Shaping a minibinder against SdhE

The surface in question on SdhE, an FAD assembly factor from Pseudomonadota, is a patch of helices and loops where charged side chains lie beside oily ones. The binder is a 93-residue helical protein. All structures here are computed, and every effect on binding is judged from those models rather than measured.

The target: MSDTDPSPDIEILRKRLRYQSWHRGRRETDLMLGRFANHHLADFDAGQLRRYAALLEQNDADLFDWVSGKNELPENLESDVMTLLLNFKFHEITS

The starting binder: SRYNRIFRELRREAVKLLGEFKNPDQRRIVEILIKIIDRLINAKNVESEVKLSLSRLALVEHMVKGSELFAETVELIRKIMRKLEKILKKLQQ

Computed backbone of the complex, before any changes:
């Protein structure tokens, strides 16, 4: 059964991932992932949170080469969450 | 490294642009560029830092491209990337 009724463990994971997104250790990384997390994580179900956690385990340089289009995304990282990240617009910075 | 003259020239351009900007978001992005350049100046392994810096700059460009507010900053980012690409090609000869 999917997690249609979020548990406290899911909310702990959501808060942890939001924190991790803002604390990658580089200003540009924190800004990109932190704003993505602020925009999307509230709406993620448990499966999406797990897939996002897996993305945060990647090397930041590799992740950003994929986001910028510099490198082709490995097929094992293809997911709905990765698609959201690749298409995330930073209009909040510009506006 | 032997490329520090180029990096310091790029840094001077970023500092000049920072001094022209009052908007906090414009200033924040240029400050990120300055820190990337400072890592290049202080790099122990210049080839590794150039590769990393190109990835970081591509991300910053992606974040702000298409915005009139960041047009000058995008131009500077692309100039830095072109210089770093030439350096990387030379290092890999």
């Amino acid at each position: 059964m999917s997690d249609t009724d979020p548990s406290p463990d899911i909310e702990i994971l959501r808060k942890r991932l939001r924190y991790q997104s803002w604390h990658r250790g580089r200003r540009e990384t924190d800004l990109m992932l932190g704003r993505f997390a602020n925009h999307h994580l509230a709406d993620f179900d448990a499966g999406q949170l797990r897939r996002y956690a897996a993305l945060l385990e990647q090397n930041d340089a590799d992740l950003f080469d994929w986001v910028s289009g510099k490198n082709e995304l490995p097929e094992n990282l293809e997911s709905d969450v990765m698609t959201l990240l690749l298409n995330f617009k930073f209009h909040e910075i510009t506006s | 490294s032997r490329y520090n003259r180029i990096f310091r020239e790029l840094r001077r351009e970023a500092v000049k642009l920072l001094g022209e900007f009052k908007n906090p978001d414009q200033r924040r992005i240029v400050e990120i560029l300055i820190k990337i350049i400072d890592r290049l100046i202080n790099a122990k392994n210049v080839e590794s830092e150039v590769k990393l810096s190109l990835s970081r700059l591509a991300l910053v460009e992606h974040m702000v491209k298409g915005s009139e507010l960041f047009a000058e900053t995008v131009e500077l980012i692309r100039k830095i990337m072109r210089k770093l690409e030439k350096i990387l090609k030379k290092l890999q000869q």

Each round mutates the parent sequence, meaning the best design so far. At the outset, the parent has no reliably placed position on the target.

V64H/L69Y makes predicted binding weaker. The mutations put aromatic rings into the binder's third helix and the loop after it. Neither version docks convincingly, so no contact explains the drop.

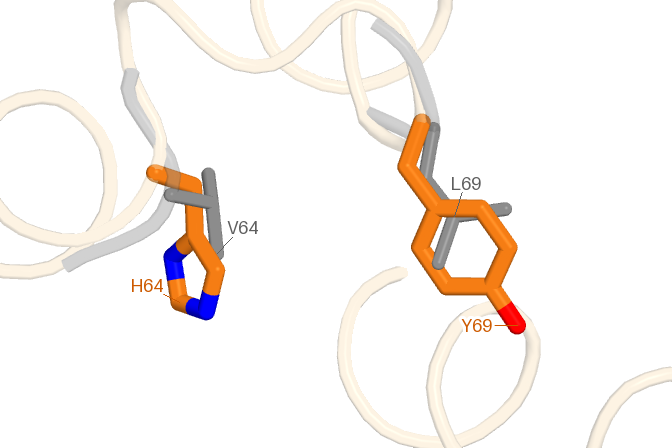
V64H/L69Y with the old binder overlaid on the new pose, old side chains gray and new ones orange; target residues, blue in these close-ups, are too distant to appear. Throughout, dashed lines are the polar contacts of just the one model drawn; a bond that most other predictions lack is treated as absent in the text.

The next mutant is F70Y, and modelled binding is preserved. It adds a hydroxyl to a ring in the same loop, but the binder's placement stays uncertain, and the parent is kept.

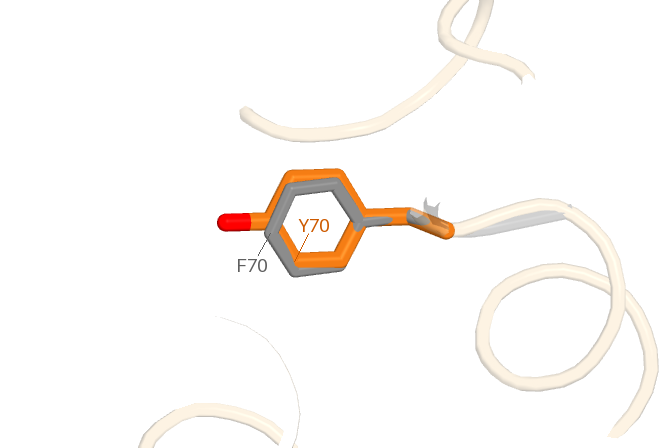
F70Y with the old binder overlaid on the new pose and no target residue near enough to draw.

Swap in S48A and the binder is expected to bind much like the parent. Removing this hydroxyl from helix 3 does not settle the pose, and the mutation is left behind.

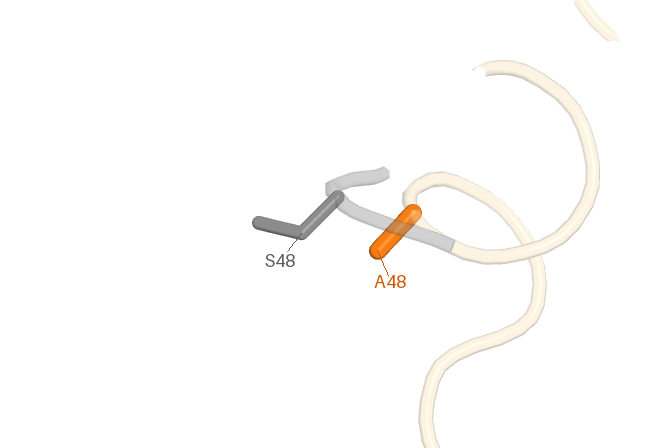
S48A, with no target residue in drawing range.

M63F makes computed binding weaker. A rigid ring replaces a flexible side chain in helix 3, though without a trustworthy pose the cause is unclear.

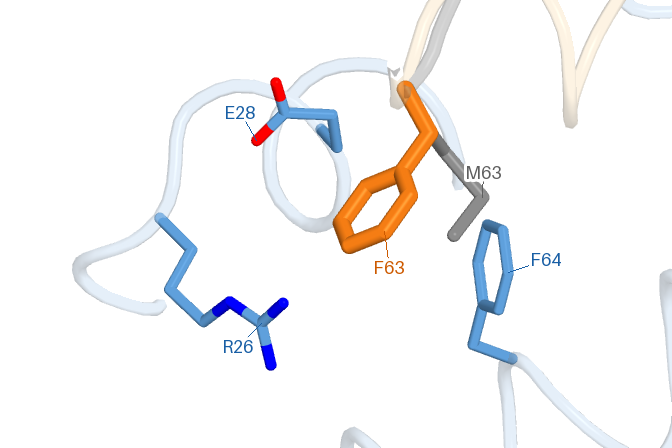
M63F near target R26, E28 and F64, with the old binder overlaid on the new pose.

With mutant D25S, predicted binding is about unchanged. Helix 2 loses a negative charge, the binder still has no definite seat, and the parent stays.

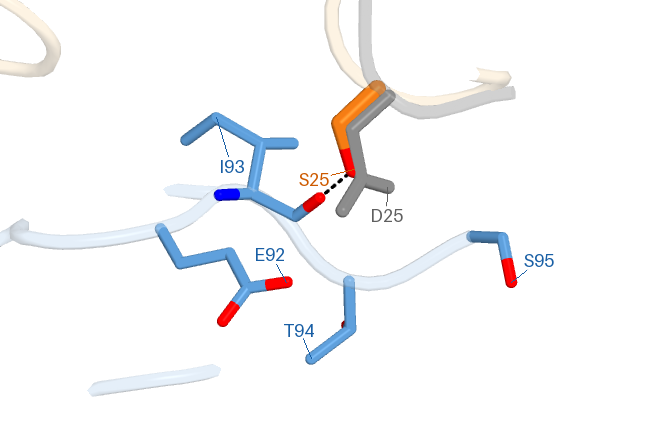
D25S with target E92, I93, T94 and S95.

Swap in R28D/R56E and the binder ends up, by prediction, roughly level with the parent. Turning an arginine into an acid on each of helices 2 and 3 leaves the docking unresolved, so neither is adopted.

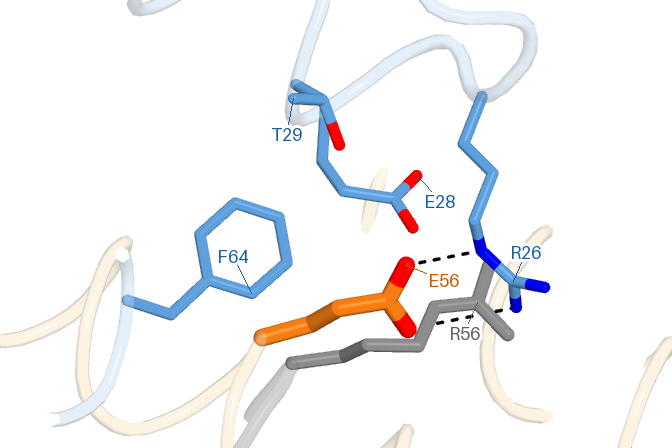
R56E with target R26, E28, T29 and F64.

R28V makes predicted binding stronger. The binder now takes a well-defined pose, with its V28 on helix 2 resting against the target's L31 and F90. A small hydrophobic side chain plausibly suits that oily spot better than charged arginine, or the aspartate tried alongside R56E. R28V joins the parent sequence.

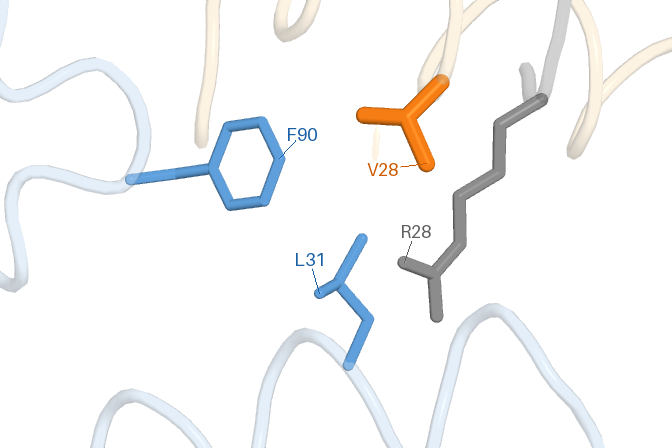
R28V with target L31 and F90.

In mutant L59Y, modelled binding is diminished. The parent's L59, on helix 3, nestles among the target's M32, F64 and V67, and with tyrosine the pose becomes unreliable. The larger ring probably fits this hydrophobic patch poorly. Leucine stays.

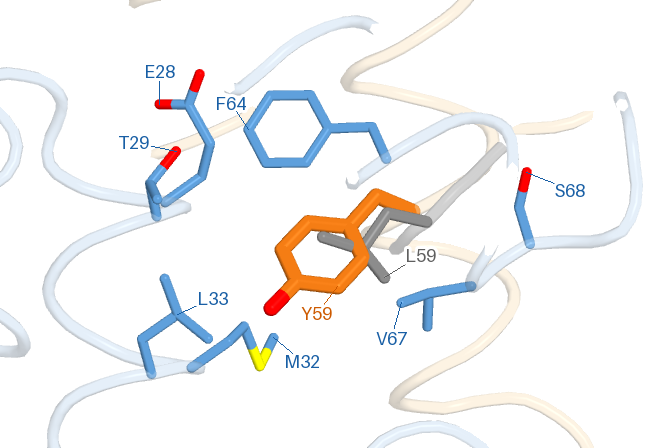
L59Y with target residues including M32, F64 and V67.

Swap in I32V/L59W and the result is a weaker predicted binder. At binder position 32, valine touches the target's E28 as isoleucine does. W59 keeps the leucine's partners and also reaches the target's L33 and L63, yet the wider contact brings no net gain. Excess bulk would agree with the tyrosine result, but I32V may share the blame. Both are dropped.

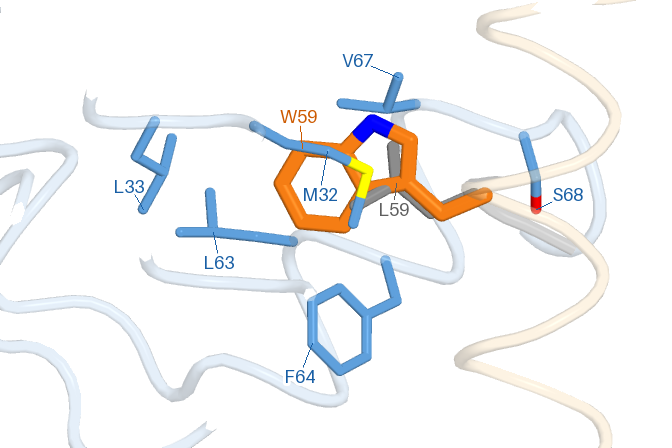
L59W with target M32, L33, L63, F64, V67 and S68.

D25G makes computed binding weaker. In the parent, D25 forms a salt bridge with the target's R35 and leans on its F90. Glycine offers neither interaction and can loosen a helix, and the defined pose disappears. D25S was probably harmless earlier because there was no settled interface to lose. The aspartate remains.

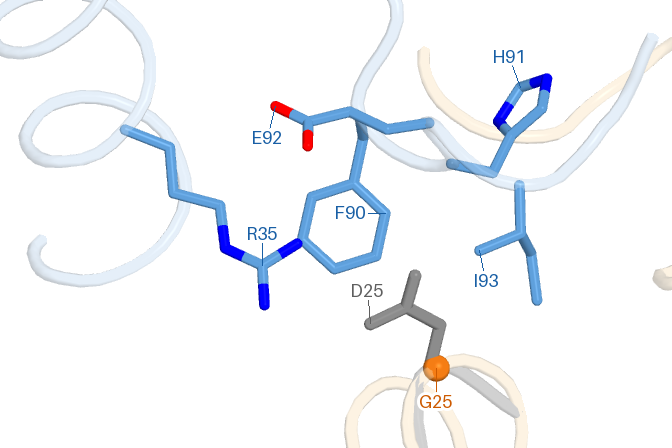
D25G overlaid on the earlier design's pose, with target residues including R35 and F90.

For mutant S55N/R56W, expected binding is diminished. On the parent's helix 3, S55 hydrogen bonds to the target's D65, while R56 lies against its F64 and pairs with its E28, despite sitting close to the positive R26. The mutant no longer docks dependably. Losing that salt bridge is a plausible cause, but the two mutations cannot be separated, and neither is kept.

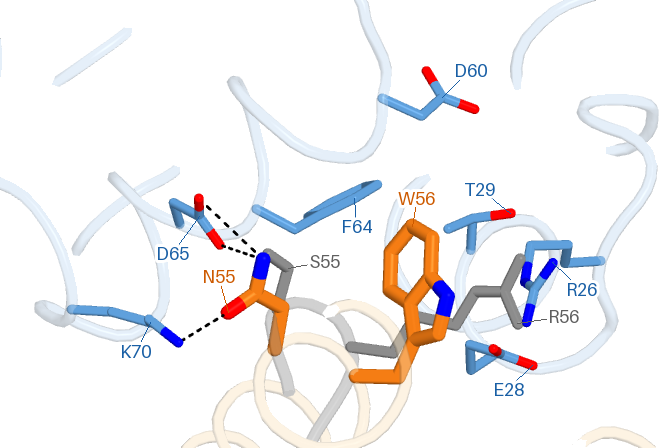
S55N/R56W with target residues including R26, E28, F64 and D65.

Swap in L52E/K90E and the binder ends up a stronger one in the prediction. L52, on helix 3, only grazes the target's R26, whereas E52 makes a salt bridge with it. Binder position 90, on helix 4, has no lasting contact with the target as either residue. The new charge pair is the more visible explanation, though an indirect effect of K90E is possible. Both enter the parent sequence.

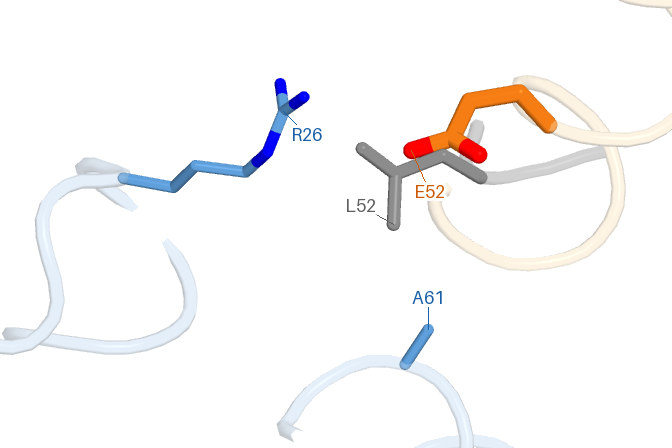
L52E with target R26 and A61.

D25W/I32L makes predicted binding much weaker. Tryptophan removes the acid that pairs with the target's R35, and leucine reshapes a side chain that lies against its R27 and E28. The binder loses its clear placement. This fits the cost of D25G, although I32L may contribute, and the parent stands.

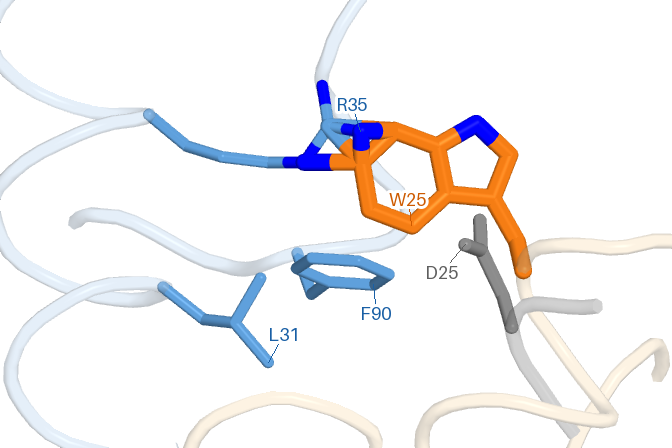
D25W with target L31, R35 and F90.

The mutant K35E has greatly enhanced binding in the model. The binder's K35, on helix 2, has no consistent partner, and E35 only brushes the target's R27. Elsewhere, binder S67 gains a hydrogen bond to target H91, while a backbone hydrogen bond between binder M63 and target F90 is lost. So light a touch hardly explains so large a gain, but a negative charge may suit the neighborhood of the target's arginines even without a salt bridge. K35E is carried forward.

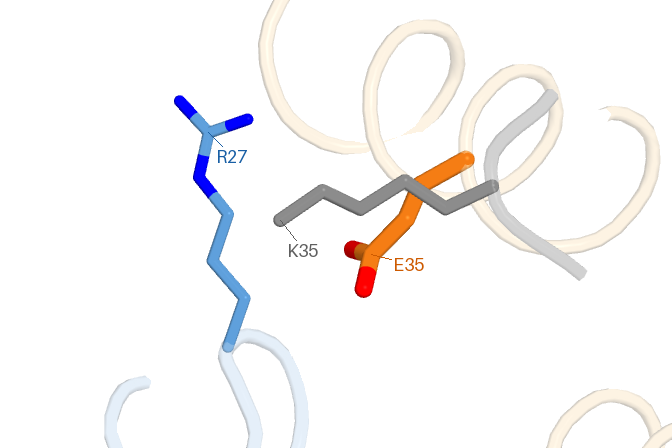
K35E with target R27.

Swap in E35R and the binder is predicted to be far weaker. The arginine puts a positive charge close to the target's R27. The S67 hydrogen bond goes, the M63 backbone bond returns, and binder V60 loses contact with target E28. Lysine and arginine both fare far worse than glutamate here, which supports charge as the reason. E35 stays.

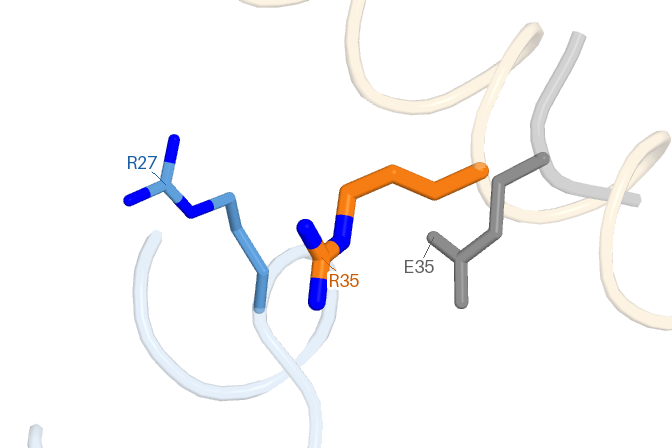
E35R with target R27.

E31D makes no real difference to predicted binding. On helix 2, the binder's E31 has a salt bridge to the target's R27, and the shorter aspartate keeps it while also nestling against that arginine. Charge seems to matter more than reach, and the parent retains E31.

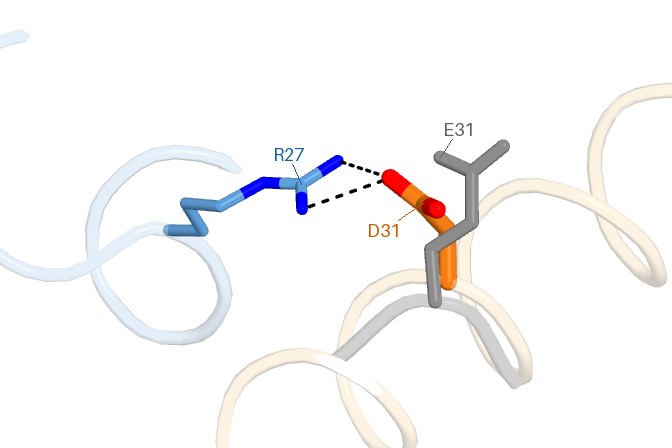
E31D with target R27.

The best design overall carries R28V/K35E/L52E/K90E. It has a confidently modelled interface and is predicted to bind far better than the start.

Its sequence: SRYNRIFRELRREAVKLLGEFKNPDQRVIVEILIEIIDRLINAKNVESEVKESLSRLALVEHMVKGSELFAETVELIRKIMRKLEKILKELQQ

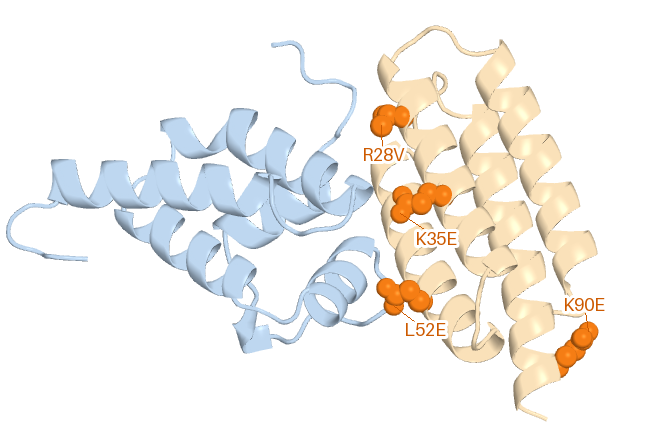
The final complex, with the target pale blue, the binder pale orange and side chains that differ from the start as orange spheres.

The predictions favor a binder that meets this target's arginines with acids. Binder D25 pairs with target R35, E31 with R27, and E52 with R26, while E35 adds negative charge near R27. Aspartate serves about as well as glutamate at position 31. The binder's R56 supplies the opposite charge for the target's E28.

Among these charges, the models favor moderately sized hydrophobic side chains. Binder V28 sits on target L31, L59 on M32 and F64, I29 on F90, and M63 on M32 and F90. Binder I32 and V60 rest against target E28. Other contacts, not tested singly in the docked binder, complete the interface: binder S55 now hydrogen bonds to target K70, H62 to the backbone of L86, and S67 to H91, while F70 covers F90 and H91.

The predictions argue against arginine at binder position 28, a positive charge at 35, large aromatic rings at 59, and giving up the acid at 25. More tentatively, since their replacements came in pairs, they also favor leaving I32, S55 and R56 as they are.